# Nanobody design review: Archangium thioredoxin

The target was thioredoxin from Archangium.

Target sequence: MATIEIGKDDFKDIVSKEGIVILHWWAVWCGPCHSFSPVFEQASEQYPDIRFGKIDIEKEPELADAFAVRSLPTVMALRDGLMLFERAGELSAAELEELIRQVRALDMNEVRQRVVELRSQQ

Starting nanobody, numbered sequentially along the chain: QVQLVESGGGLVQAGDSLRLSCAASGRILILLAMGWFRQAPGKERERVASIQLTGGSTDYADSVKGRFTISRDNAKRTLYLQMNTLKPEDTAVYYCAAMLGDLDWYWGQGTQVTVSS

This is the structural model for those sequences.
């Protein structure tokens, strides 16, 4: 599956659905973004069950502000609407593959239970 | 695999403020939450505040609500605890903690906060 261009109008639909989403926040002037883009595109072909989304921060300044994206590239990984990974800087192909492996291995019922347990209980 | 180093503790008087910092290093991929816990002598470790990666949702123990603020600087991989209006009962060792992909908390070494009356 090829990568998806994401904007403010479809962002929520793409990231809130069941399954894994990996986001690449980028801009034309970002040199390291151009180095990461082939790694990201190749992964999108290898993992067709995962949504790979690109967000151009020049076209989507409101999204970048909402998610406090201050450095490029920024990579995020979500599963079932929960953010599990966020890092400024590119990932190597090996790092991206390891991230995918760990996200796939999660028991999301247990993850959701632990997230609920973080809330205050007096 | 992960290292958490707290700083900013010390001896202060009741009513004073302190800001704790926690620098996170090492290999971190999946991160669900970070938090501050504390342990006073002879007592069990208790959660003080937590912040979820998703949406930045925060949660506080009732004993610190309105006085303490947790925050995170993702770019610096740093967690903060702003502690205002300190009381002697806030005296404890404060631990930074992170919940990783194995769903367990990983702890720092702790920093002492002592509040004299």

Every structure and outcome described here is a computed prediction, and none rests on a binding measurement.

## CDR2 and the target strand at residues 82–86

Round 1 combined Q52L and L53I in the nanobody's CDR2, and the variant was about level with the starting design in silico. Gln52 had only grazed target Val115 and Leu118, whereas leucine packed against Leu118 and Arg119. Next door, Leu53 had rested on target Met83, Leu84 and Phe85, but isoleucine kept just a faint contact with Met83. A gain and a loss may have cancelled, and the start remained the current lead.

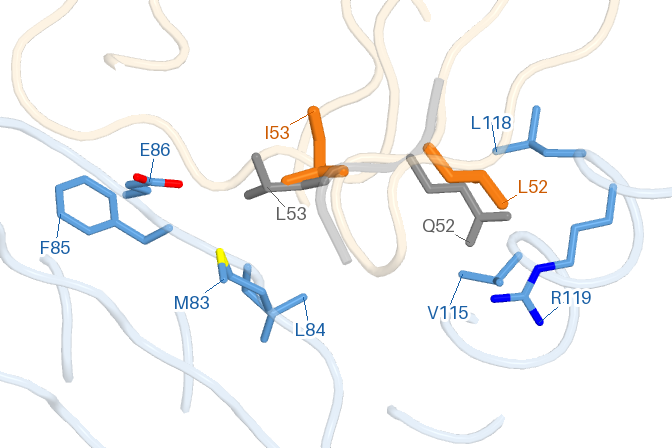
Q52L and L53I beside target Met83 to Glu86, Val115, Leu118 and Arg119, with old side chains in gray, new ones in orange and target residues in blue. These views use one predicted model apiece and draw its polar contacts as dashes; the text counts only contacts that most of the models share.

In round 2, L53I with T54V underperformed in silico. Ile53 made no stable contact. Thr54 had packed against target Leu82 and hydrogen-bonded to the Met83 backbone; valine, similar in shape but lacking the hydroxyl, made only glancing contacts. The backbone hydrogen bond from binder Leu31 to target Leu84 also disappeared, as did the salt bridge from binder Arg72 to target Glu86. The hold on this strand seemed to have loosened, though neither substitution could be blamed alone.

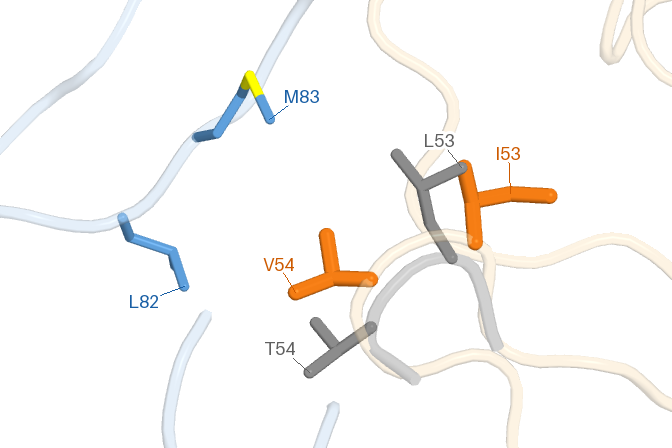
T54V and L53I near target Leu82 and Met83, with the old binder laid onto the new pose.

## CDR1 and the target helix around Gln102

Round 3 paired I28V in CDR1 with T54V and also underperformed the start in silico. Ile28 had scarcely reached target Phe85, while Val28 settled against Glu95, Glu98 and Leu99 and made a backbone hydrogen bond to Gln102. Val54 packed against target Leu82 and Val115, but the hydrogen bonds to Met83 and Leu84 were again missing. Losses along the strand plausibly outweighed the new helix contacts.

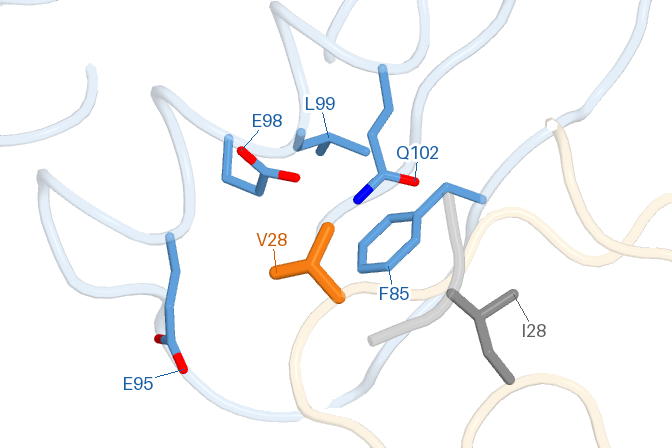
I28V among target Phe85, Glu95, Glu98, Leu99 and Gln102, with the old binder laid onto the new pose.

With I28V and L29A, round 4 outperformed the start in silico. Val28 packed against target Phe85, Glu95 and Leu99 and bonded through its backbone to Gln102. It took over much of the surface previously covered by Leu29, whose alanine replacement only brushed Phe85 and Gln102. Binder Ile30 gained its own backbone hydrogen bond to target Gln102. The smaller pair may have let the loop seat more closely, and both substitutions were carried forward as the current lead.

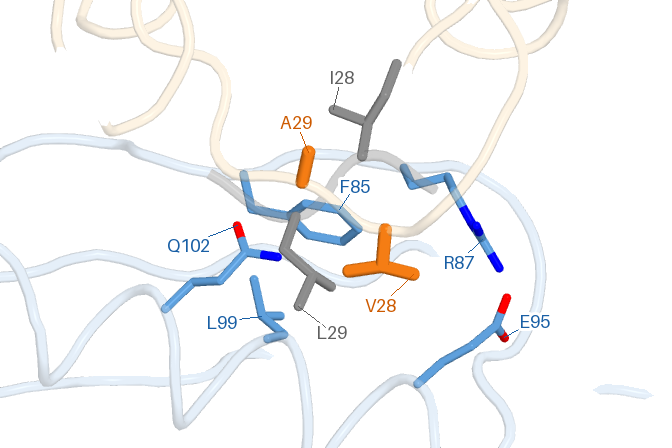
I28V and L29A near target Phe85, Arg87, Glu95, Leu99 and Gln102, with the old binder laid onto the new pose.

## CDR2 between the strand and the C-terminal helix

L53I alone, in round 5, underperformed the current lead in silico. Leucine had reached target Met83 and Phe85, while isoleucine reached only Met83. Branching closer to the backbone probably left it the wrong shape to span this hydrophobic patch.

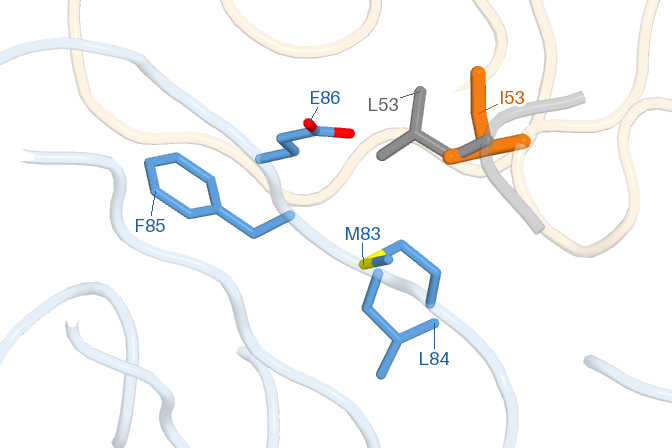
L53I against target Met83, Leu84, Phe85 and Glu86.

Round 6 tested Q52L alone, which outperformed the current lead in silico and was carried forward. Glutamine had packed against target Leu118; leucine added Arg119, and binder Leu32 gained contact with target Leu118 as well. A nonpolar side chain likely suited both Leu118 and the aliphatic stem of Arg119. With round 5, this supported the idea that opposing effects had cancelled in round 1.

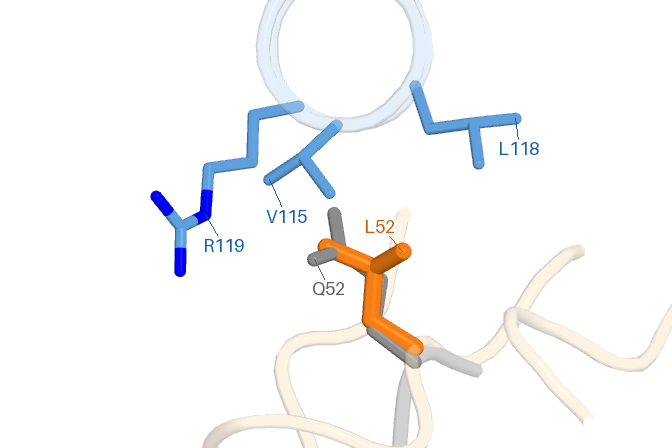
Q52L beside target Val115, Leu118 and Arg119.

## The patch around target Phe85 and Leu99

In round 7, V28D with L53W underperformed in silico by a wide margin. Asp28 formed a salt bridge with target Arg87, but sat near the like-charged Glu95 and gave up valine's packing and backbone hydrogen bond. Trp53 found no stable contact where leucine had covered target Met83 to Phe85. Either loss of hydrophobic packing could have been responsible.

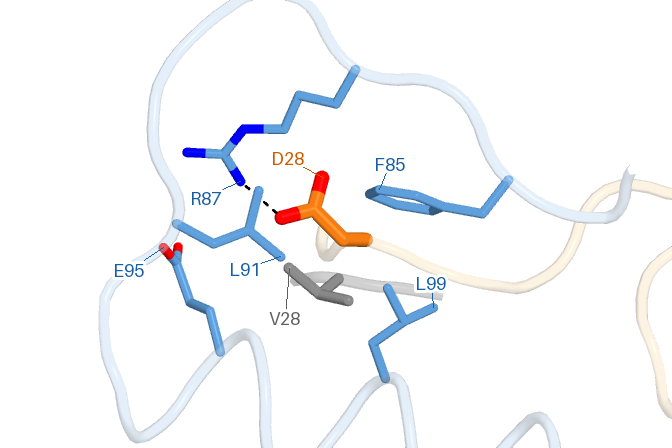
V28D near target Phe85, Arg87, Leu91, Glu95 and Leu99.

V28G and I30M, in round 8, greatly underperformed in silico, and the complex could not be modelled with confidence. Val28 and Ile30 had together covered target Phe85 and helix residues from Glu95 to Leu106. Glycine removes a side chain and methionine is more flexible than isoleucine, so the loop may have lost its shape, but there were no reliable contacts to check.

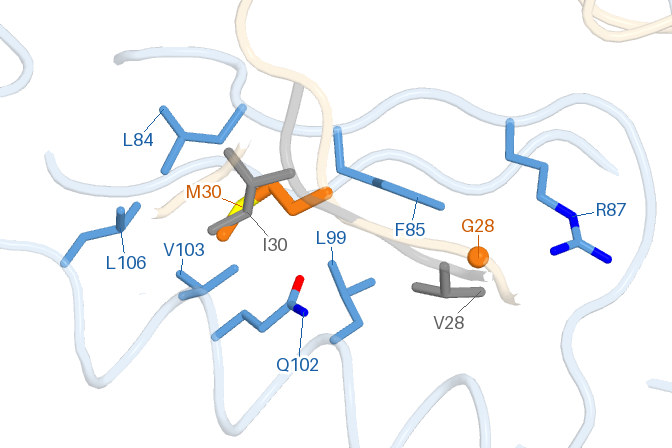
I30M and V28G with target Leu84, Phe85, Arg87, Leu99, Gln102, Val103 and Leu106.

Round 9 introduced L53K, which strongly underperformed in silico. Lysine still reached target Met83 and Phe85 and added a salt bridge to Glu86, but lost Leu84. Binder Leu32 also left target Arg114, Val115 and Leu118. The new ion pair apparently could not repay the cost of placing a charge on a largely nonpolar patch.

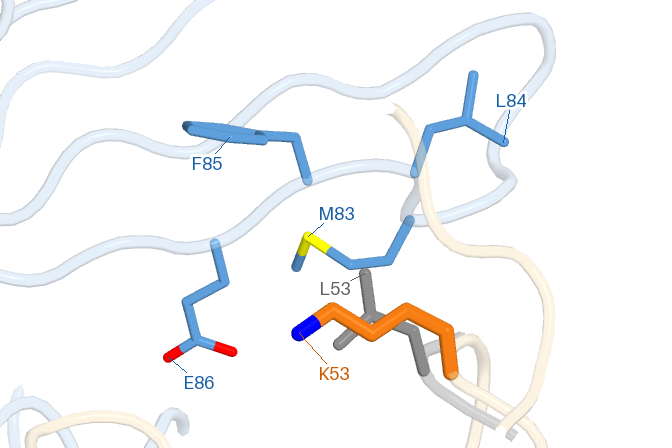
L53K against target Met83, Leu84, Phe85 and Glu86.

The I30W variant of round 10 underperformed severely in silico, with no dependable binding pose. Ile30 had fitted against target Gln102, Val103 and Leu106, and an indole ring was probably too bulky for that space.

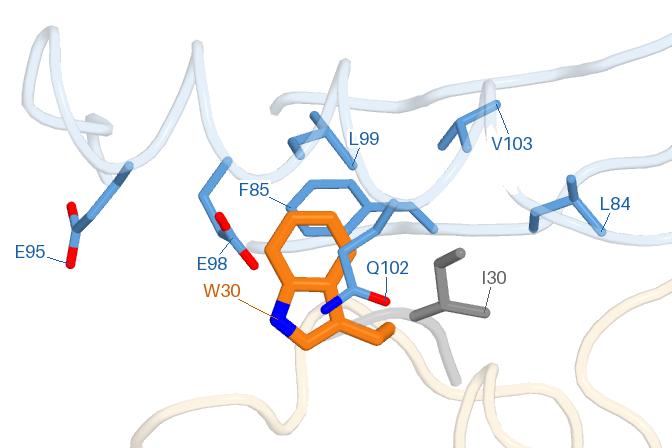
I30W with target Leu84, Phe85, Glu95, Glu98, Leu99, Gln102 and Val103.

## Target Leu118 and Arg119

L52N, in round 11, heavily underperformed the current lead in silico. Leucine's packing against target Leu118 and Arg119 gave way to weak contacts with Val115 and Arg119. Asparagine is polar, like the original glutamine, and shorter, so it probably covered this surface poorly.

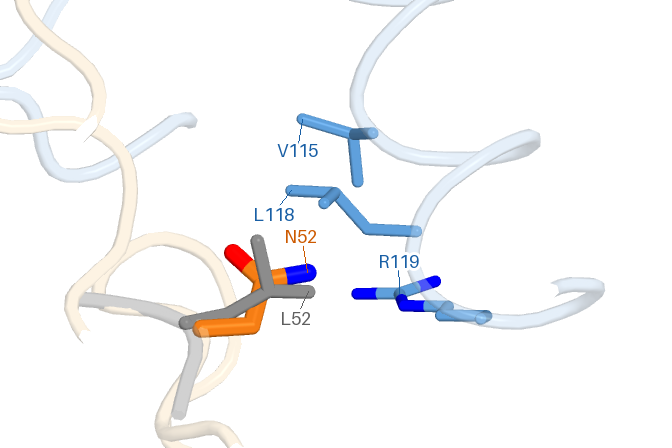
L52N beside target Val115, Leu118 and Arg119.

Round 12 tried L52W, which likewise underperformed by a large margin in silico. Tryptophan packed against target Val115 and Leu118 but lost Arg119, while binder Leu32 moved from target Arg114, Val115 and Leu118 to Val111. Hydrophobicity alone was evidently insufficient, and the ring may have crowded its neighbour.

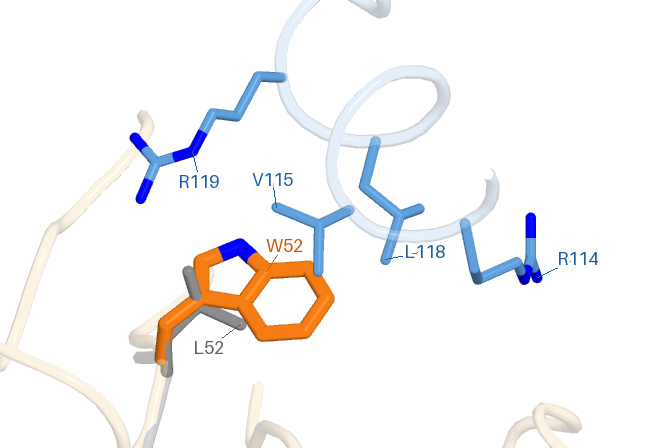
L52W near target Arg114, Val115, Leu118 and Arg119.

## Target Gln102 to Leu106 and the neighbouring strand

In round 13, I30L with T54I underperformed sharply in silico. Leu30 preserved isoleucine's contacts and added target Leu84. Ile54 lost threonine's hydrogen bond to target Met83 and most of its packing, and binder Leu32 lost its helix contacts. The visible damage pointed toward position 54, although the pairing left that unproven.

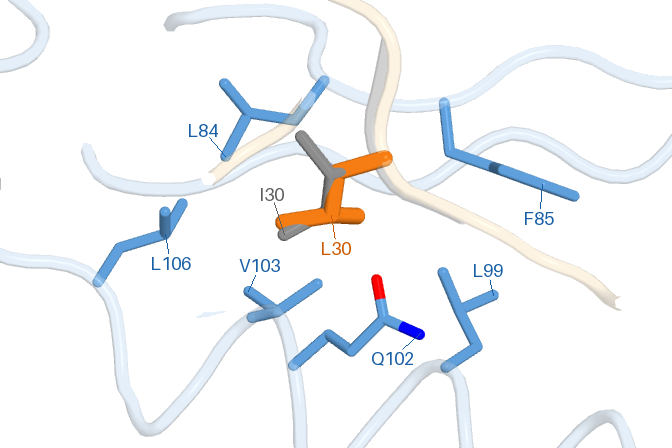
I30L among target Leu84, Phe85, Leu99, Gln102, Val103 and Leu106.

Round 14 brought together I30K and L32R and greatly underperformed in silico, leaving no trustworthy pose. Ile30 had faced target Val103 and Leu106, and Leu32 had faced Arg114, Val115 and Leu118. Two positive charges were probably ill suited to these hydrophobic sites, particularly near Arg114.

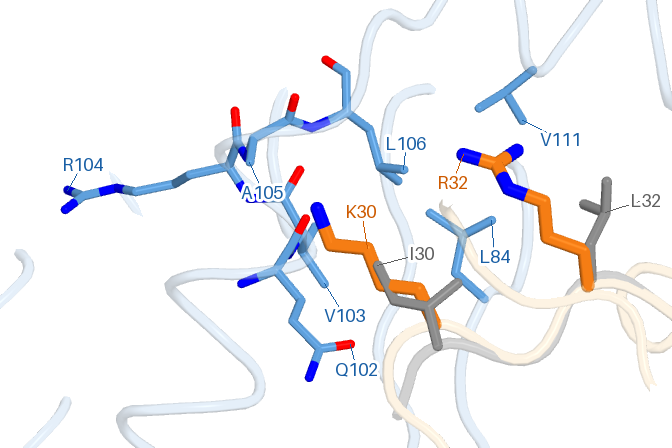
L32R and I30K near target Leu84, Gln102 to Leu106 and Val111, with the variant laid onto the earlier design's pose.

I30M with T54N, in round 15, underperformed by a wide margin in silico. Met30 kept isoleucine's contacts and added target Leu84. Asn54 retained the Leu82 contact and the hydrogen bond to the Met83 backbone, losing only the packing against Met83. These small changes did not explain so large a drop.

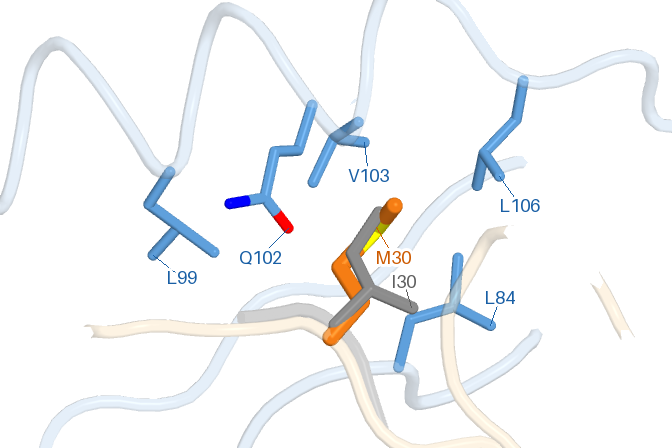
I30M among target Leu84, Leu99, Gln102, Val103 and Leu106.

Round 16, I30T, roughly matched the current lead in silico and was not adopted. Threonine kept the backbone hydrogen bond to target Gln102 and the packing against Gln102 and Val103, losing Leu106. Like isoleucine it is beta-branched, which suggested that compact shape mattered more here than hydrophobicity. Binder Leu32 lost target Val115 and Leu118 without evident cost, so its similar shifts elsewhere may not have caused those drops.

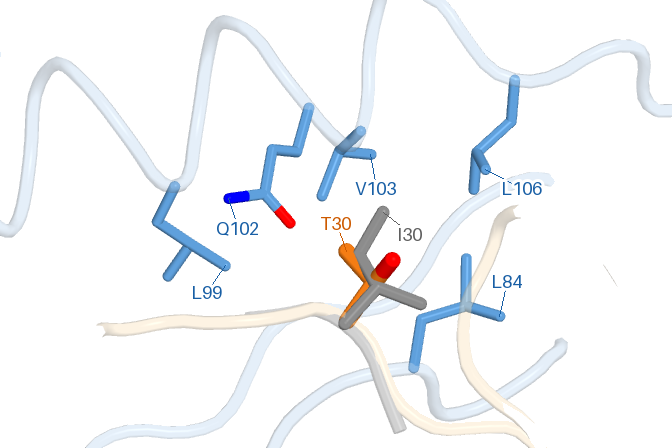
I30T among target Leu84, Leu99, Gln102, Val103 and Leu106.

In round 17, L53Y underperformed in silico. Tyrosine only skimmed target Met83 and Glu86 in place of leucine's packing across Met83 to Phe85, and the salt bridge from binder Arg72 to target Glu86 was lost. The rigid ring probably could not lie against the strand as leucine had.

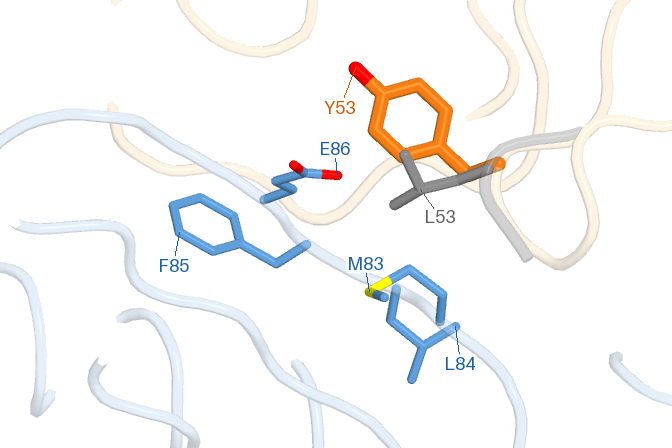
L53Y against target Met83, Leu84, Phe85 and Glu86.

## What the predictions favor

The best design was the lead from round 6, carrying I28V, L29A and Q52L. It far outperformed the start in silico, and its interface was modelled with confidence.

Final nanobody sequence: QVQLVESGGGLVQAGDSLRLSCAASGRVAILLAMGWFRQAPGKERERVASILLTGGSTDYADSVKGRFTISRDNAKRTLYLQMNTLKPEDTAVYYCAAMLGDLDWYWGQGTQVTVSS

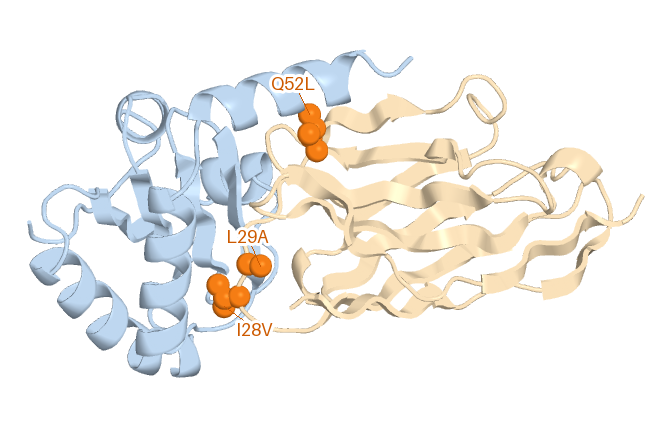
The whole final complex, with the target in pale blue, the binder in pale orange and side chains that differ from the start as orange spheres.

Along the target strand, the predictions favored binder Leu53 over Met83 to Phe85; isoleucine, lysine and tyrosine each did worse there. Binder Thr54 supplied both packing and a hydrogen bond to target Met83, though it was never varied alone. The modelled backbone bond from binder Leu31 to target Leu84 and the salt bridge from binder Arg72 to target Glu86 also appeared worth preserving.

Against the target helix around Gln102, the predictions favored the compact binder pair Val28 and Ala29, with a beta-branched isoleucine or threonine at position 30 and backbone hydrogen bonds to Gln102. On the target's C-terminal helix, they favored binder Leu52 against Leu118 and Arg119, with binder Leu32 and the untested CDR3 residues Met99, Leu103 and Trp105 packing nearby.

Overall, the predictions favored small to medium aliphatic side chains that left the hydrogen bonds intact. They argued against aromatic rings at binder positions 30, 52 and 53, polar amides at 52, and trading hydrophobic packing for charge, even where a new salt bridge formed.